Student: The target is the protein component of ribonuclease P from an Oscillospiraceae bacterium: MKRYISIKENKDFKRLYFRGKSFVDPCFVMYVAKGKKGKTRIGITAGKKIGCAVCRNRAKRLIRAAFSSLANRITPGYDFIFVARIRMLEKKSYTIAEGMEKHLRAAGVWCEIPSD

The starting binder is a nanobody, numbered sequentially rather than by an antibody scheme: EVQLVESGGGVVQPGGSLRLSCAASGFTSKDNIMHWVRQAPGKGPEWVSSINVITDMTLYADSVKGRFTISRDNSKNTLYLQMNSLRPEDTALYYCARTAGGLDTEAELESLFPYSSQGTLVTVSS

In silico complex, binder last:
């Protein structure tokens, strides 16, 4: 079972974009806000600046892979949205995960002891 | 530091249109939300519209939905408010602002006053 749930509703994207804290990385922008207790939810957007549909889908897969690799370290009860930036297409998921960890720590949602 | 200067206000008849501009400089800040706020004579500030400059997603107060459009010009660091179907109750001094988040709570909105800029006056009258 995945350690997180996909955000699907536009209202959640609006809330995160306007009420969440933002963290800017060369490869993405991360938005974070409190969500439902005990849940981790993630949304991913890849806008037209990324390129064609193939490029946008690749960006989303890279973000999912990076987030999944860190999911047992993330404090439950938070919602995240990642906005892909074009530079990420040059990177591997482990490089994206390194930047993601840095921002998760800065956001105060990092667990030093991994969850089971 | 961001410096914001509003322009484009004037006198217009009900049903008319105006386009407000907000020239901005110093956009190295991580504050990625820009807003239009207005203050009618004798009243407190009212949030009008916001745009997230990273995602281009917009929000509008219910009182202006369908009539006003917030936008920006990426190349000129300029925020716009296109105001159509203007009504007398839209008469106000209009300001732009840049913050990290929303301004749709009274406390957040009040924390921005008094504005350091002069704003731009819109008068809608017969």
């Amino acid at each position: 079972m995945k350690r997180y749930i996909s955000i699907k509703e536009n209202k959640d994207f609006k809330r995160l974009y306007f009420r969440g804290k933002s963290f800017v990385d060369p490869c993405f922008v991360m938005y974070v806000a409190k969500g439902k207790k005990g849940k981790t939810r993630i949304g991913i957007t890849a806008g037209k600046k990324i390129g064609c549909a193939v490029c946008r889908n690749r960006a989303k897969r890279l973000i999912r892979a990076a987030f999944s690799s860190l999911a047992n370290r993330i404090t439950p009860g938070y919602d995240f949205i990642f906005v892909a930036r074009i530079r990420m297409l040059e990177k591997k998921s482990y490089t994206i995960a390194e930047g993601m960890e840095k921002h998760l720590r800065a956001a105060g949602v990092w667990c030093e002891i991994p969850s089971d | 530091e961001v410096q914001l200067v509003e322009s484009g206000g004037g006198v217009v008849q009900p049903g008319g249109s105006l386009r407000l501009s907000c020239a901005a400089s110093g956009f190295t800040s991580k504050d990625n939300i820009m807003h239009w706020v207005r203050q009618a004579p004798g009243k407190g500030p009212e949030w009008v519209s916001s745009i997230n400059v990273i995602t281009d997603m917009t929000l509008y107060a219910d009182s202006v939905k369908g009539r006003f459009t917030i936008s920006r010009d990426n190349s000129k660091n300029t925020l716009y408010l296109q105001m159509n179907s203007l009504r007398p109750e839209d008469t106000a001094l209009y300001y732009c602002a840049r913050t990290a988040g929303g301004l749709d709570t009274e406390a957040e909105l009040e924390s921005l006053f008094p504005y350091s800029s002069q704003g731009t006056l819109v008068t809608v009258s017969s």

Where does it sit?

Tutor: Against a target helix bearing Lys14, Tyr17, Phe18 and Arg19, and the neighbouring strands with Ser22, Val24, Val29, Tyr31 and Val83. All structures and outcomes here are computed predictions, untested by experiment.

Student: The first mutant combines S50D and I54P. Binder Ser50 rests against the target's Phe18, and Ile54 against its Val29. What happens?

Tutor: It ranks lower than the start, which remains the incumbent, our best design so far. No reliable pose emerges. A charge beside an aromatic ring may be costly, or proline may distort the loop.

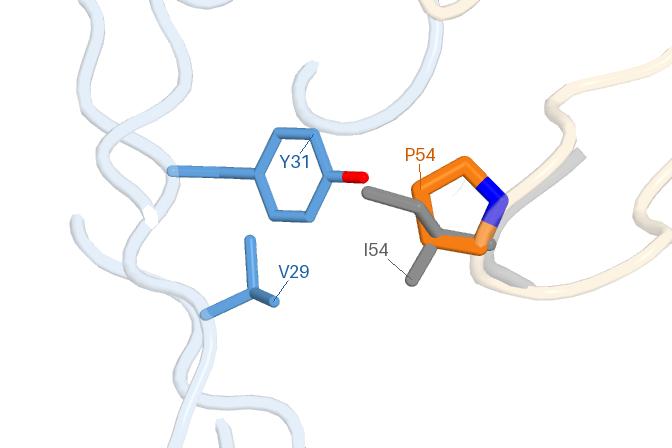
I54P overlaid on the earlier pose near target Val29 and Tyr31, with the old side chain gray, the new one orange and target residues blue. In every panel, a dashed line is a polar contact in that particular model; the description keeps to bonds found in a majority of the models.

Student: What about S50L with L59F? Both original residues lie against target Phe18.

Tutor: Predicted binding is weaker, and the binder's placement is uncertain. Both swaps add bulk, so either could crowd that ring.

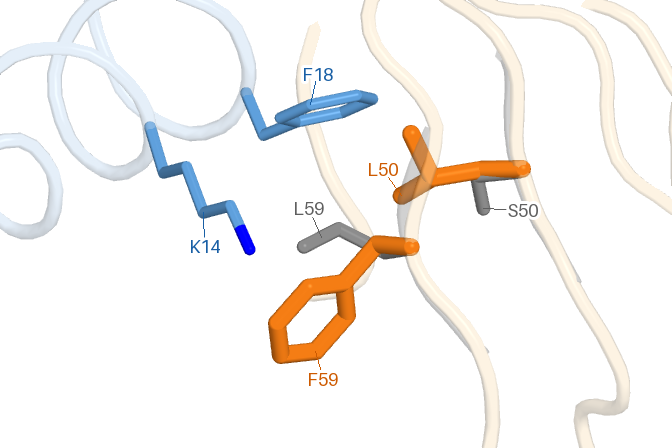
S50L and L59F overlaid on the earlier pose, by target Lys14 and Phe18.

Student: Binder Gly102 forms a backbone-to-backbone hydrogen bond with target Phe18. How does G102W fare?

Tutor: It ranks far lower, with no dependable pose. Tryptophan's large, rigid ring system probably cannot fit so near the helix.

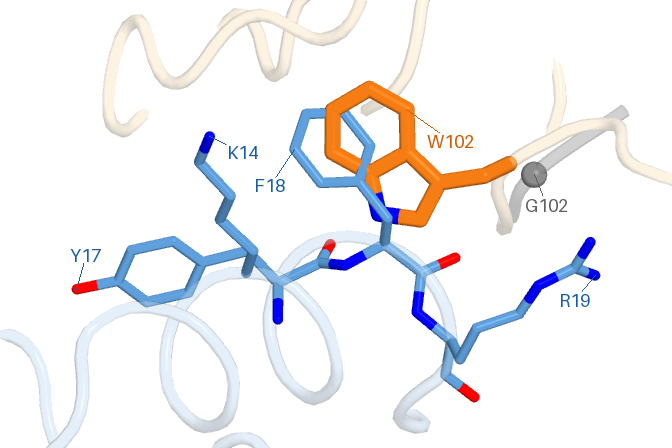
G102W overlaid on the earlier pose, with target Lys14, Tyr17, Phe18 and Arg19.

Student: And M57V? That methionine lies across the target's Lys14, Tyr17 and Phe18.

Tutor: The ranking hardly moves, so Met57 stays. Valine reaches the same residues, suggesting that a shorter nonpolar side chain can do this job.

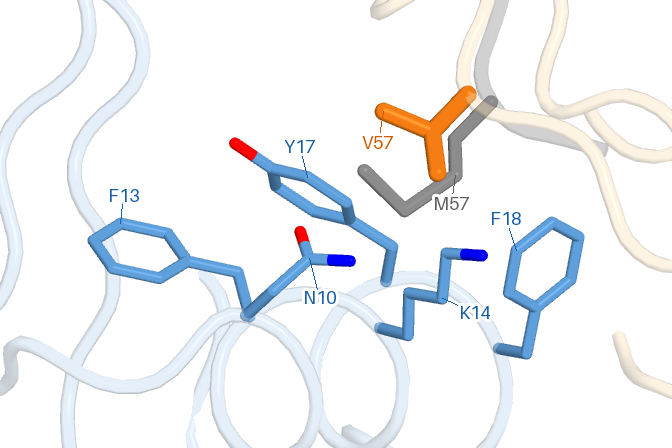
M57V beside target Lys14, Tyr17 and Phe18.

Student: Binder Thr55 leans on target Tyr17. What does T55V do?

Tutor: Predicted binding is much stronger, and this mutant becomes the incumbent. Val55 keeps the Tyr17 contact and adds target Val83. Valine is shaped like threonine but has a methyl in place of the hydroxyl, which likely suits these hydrophobic neighbours and avoids the cost of stripping water from a polar group.

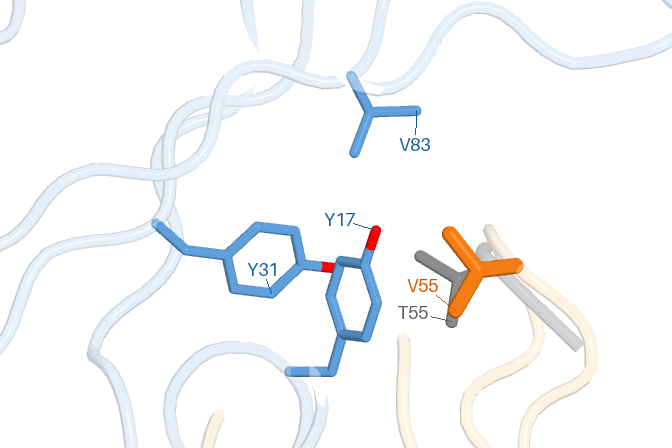
T55V among target Tyr17, Tyr31 and Val83.

Student: With Val55 in place, how about S50H, at the serine next to target Phe18?

Tutor: That ranks far below the incumbent and yields no trustworthy pose. Histidine may be too large for the space, in keeping with the earlier Ser50 mutants, though those carried other swaps too.

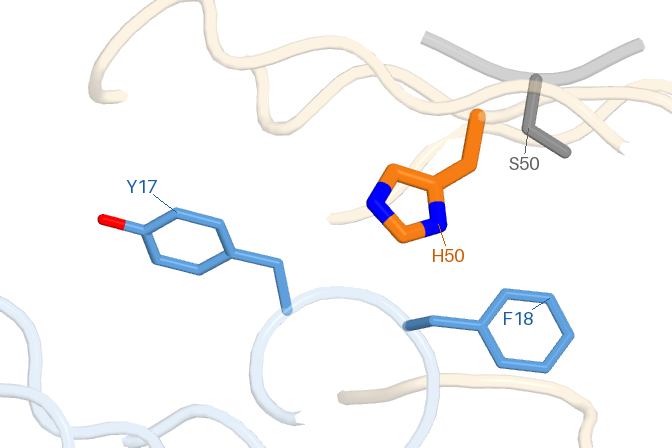
S50H near target Tyr17 and Phe18.

Student: Binder Asn32 only grazes the target's Ser22 and Val24. What comes of N32Y?

Tutor: Much weaker predicted binding. There is no clear pose to inspect, but the gap beside the strands may be too tight for an aromatic ring.

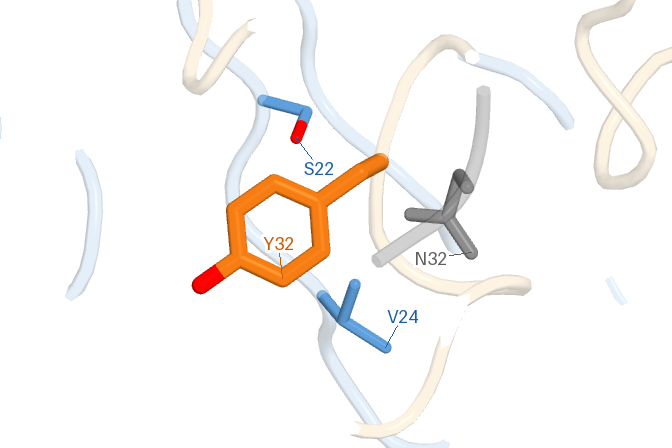
N32Y beside target Ser22 and Val24.

Student: In the incumbent, Ile54 sits against target Val83. How does I54D compare?

Tutor: It ranks far lower and cannot be placed reliably. Aspartate would bring a charge against a nonpolar surface, probably losing both hydration and the packing that isoleucine supplies.

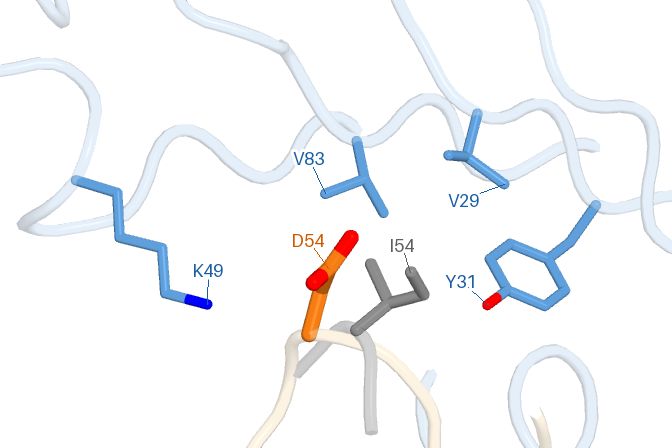
I54D overlaid on the earlier pose, with target Val29, Tyr31, Lys49 and Val83.

Student: Next is I51L with V55L. Binder Ile51 brushes target Phe18, while Val55 meets target Tyr17 and Val83.

Tutor: Predicted binding is far weaker, with no convincing pose. Leucine might overfill the space that valine fits, or the swap at 51 might shift the loop's base. The pair doesn't tell us which.

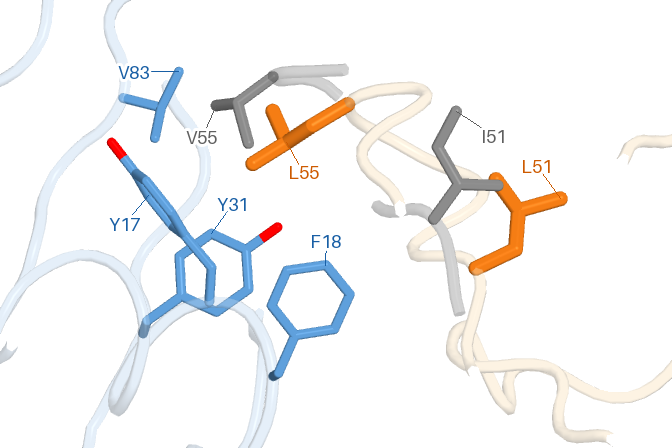
I51L and V55L with target Tyr17, Phe18, Tyr31 and Val83.

Student: Binder Asp104 lies against target Arg19. What about D104E?

Tutor: It ranks about level, and Asp104 is retained. Glutamate makes only glancing contact with the arginine. The negative charge is preserved, so perhaps close packing matters little here.

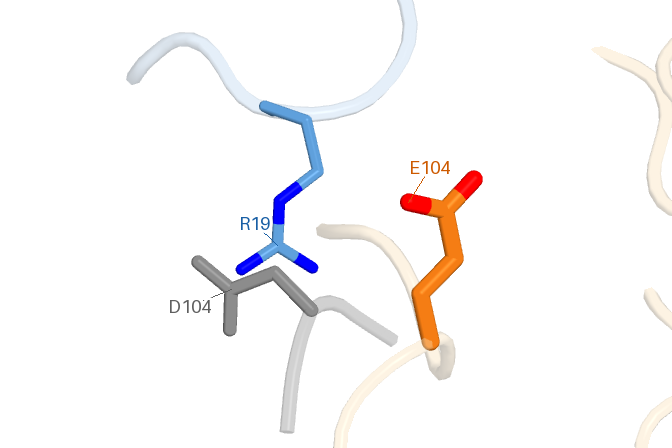
D104E near target Arg19, with the old binder overlaid on the new pose.

Student: Then V55T with P114K? Val55 contacts the target's Tyr17 and Val83, and binder Pro114 has no consistent target contact.

Tutor: This mutant ranks much lower. Thr55 keeps Tyr17 but loses Val83, and binder Ile54 shifts from target Val83 to Val29. Lys114 finds no lasting partner. Given the result of T55V alone, restoring the hydroxyl is the likely cause, although P114K could contribute.

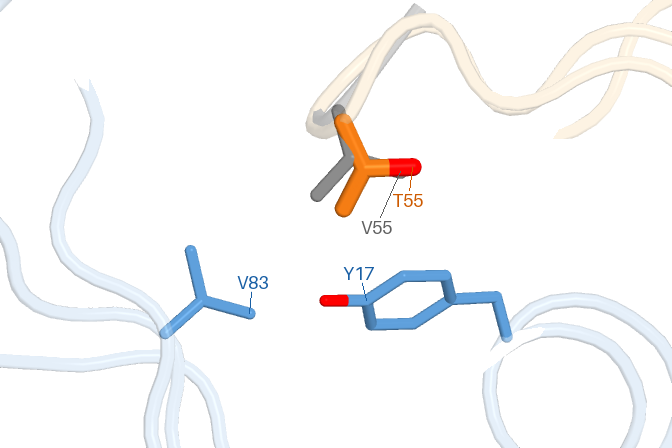
V55T beside target Tyr17 and Val83.

Student: Binder Thr58 just skims target Phe18. What does T58F give?

Tutor: Weaker predicted binding. Phenylalanine touches that ring just as lightly, so the contacts don't explain the drop.

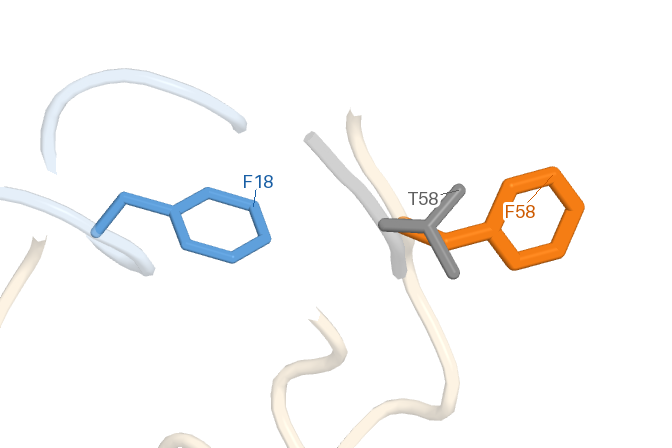
T58F near target Phe18.

Student: Binder Asn52 hydrogen-bonds to the target's Tyr31 and the backbone of its Tyr17, and rests on its Phe18. And N52R?

Tutor: It ranks far lower, leaving the pose unresolved. Asparagine's short amide can both donate and accept hydrogen bonds at close range. A long, charged arginine probably cannot reproduce that arrangement.

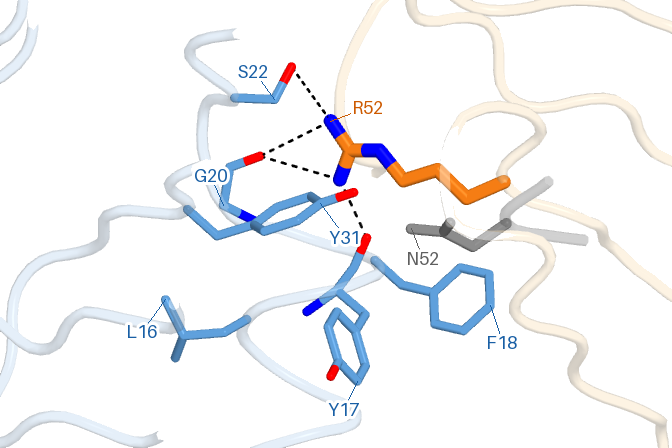
N52R with target Tyr17, Phe18, Ser22 and Tyr31.

Student: What about G102E, at the glycine whose backbone bonds to target Phe18?

Tutor: Predicted binding is weaker. Yet Glu102 keeps that bond, packs against Phe18 and forms a salt bridge with target Arg19, so the contacts alone don't account for it. Partly burying a carboxylate beside the ring may cost more than the salt bridge returns.

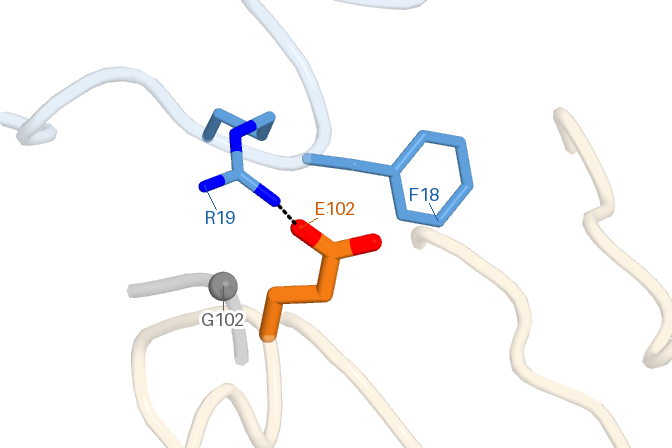
G102E beside target Phe18 and Arg19.

Student: How does N32L do, replacing the asparagine that grazes target Ser22 and Val24?

Tutor: Predicted binding is essentially unchanged, so the incumbent stands. Leu32 lightly touches those residues plus target Val29 and Tyr31, and binder Ile54 gains contact with Val29. Leucine seems to fit where tyrosine may not, but the added contacts bring no clear benefit.

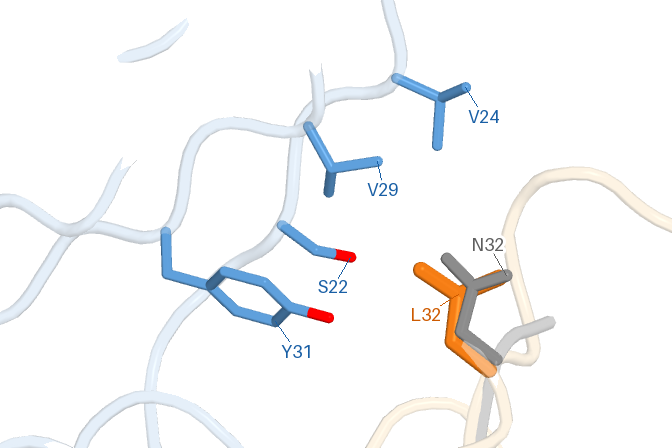
N32L with target Ser22, Val24, Val29 and Tyr31.

Student: And G102M, again at the glycine hydrogen-bonded to target Phe18?

Tutor: It ranks higher, and Met102 joins Val55 in the incumbent. Methionine packs against target Phe18 and Arg19, although the backbone bond is no longer seen and binder Ser50 loses its packing with Phe18. A flexible, uncharged chain can plausibly settle along the ring and arginine's hydrocarbon stem without tryptophan's bulk or glutamate's charge.

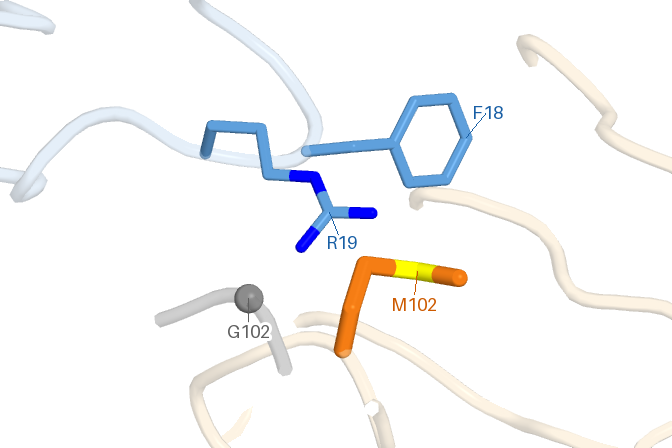
G102M beside target Phe18 and Arg19.

Student: Now N32L with S111K. In this incumbent Asn32 hydrogen-bonds to target Ser22, while binder Ser111 has no persistent target contact.

Tutor: Predicted binding is stronger, and both swaps are kept. Leu32 trades the hydrogen bond for light contacts with target Ser22, Val24, Val29 and Tyr31, while Lys111 makes no stable contact. That offers no clear explanation. N32L alone makes little difference before Met102 is present, so the gain could come from S111K, the changed background or their combination.

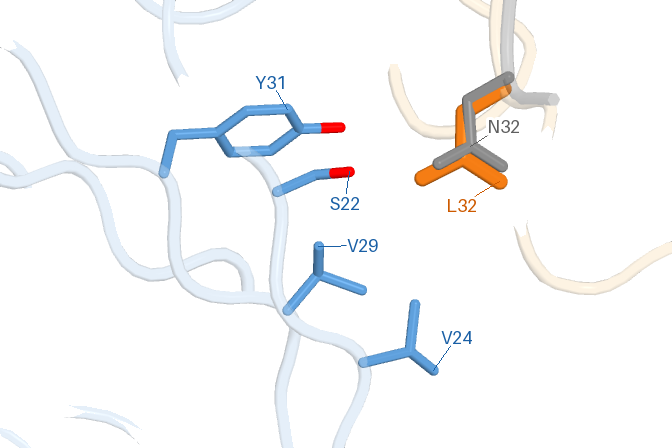
N32L among target Ser22, Val24, Val29 and Tyr31.

Student: Which design is best overall?

Tutor: That one, carrying N32L, T55V, G102M and S111K. It ranks far higher than the start, and its interface is predicted with confidence. Its sequence is: EVQLVESGGGVVQPGGSLRLSCAASGFTSKDLIMHWVRQAPGKGPEWVSSINVIVDMTLYADSVKGRFTISRDNSKNTLYLQMNSLRPEDTALYYCARTAGMLDTEAELEKLFPYSSQGTLVTVSS

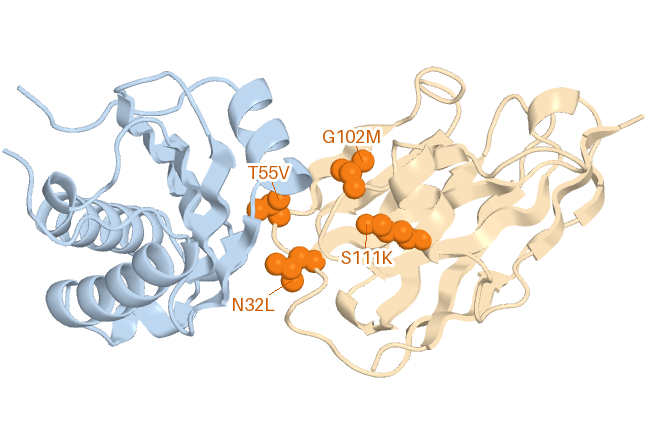
The final complex, with the target pale blue, the binder pale orange and side chains that differ from the start as orange spheres.

Student: So what does this target want from a binder?

Tutor: The predictions favor a close-fitting, mostly nonpolar surface around the target's Tyr17 and Phe18. Binder Ile33, Met57, Leu59 and Met102 gather around Phe18, with valine serving about as well at 57. Binder Ile54 covers target Val29 and Val83, and Val55 spans target Tyr17 and Val83. That compact hydrophobic residue at 55 gives the clearest gain, and a flexible, uncharged one at 102 adds to it.

Among polar contacts, they favor a short amide at binder position 52, bonding to target Tyr31 and the Tyr17 backbone. Binder Asp104 forms a salt bridge with target Arg19, though glutamate ranks similarly there.

They disfavor large rings at binder positions 32, 50, 58 and 102, negative charge at 54 and 102, and arginine at 52. At this site, matching a side chain's size and polarity to its surroundings appears to matter more than adding contacts.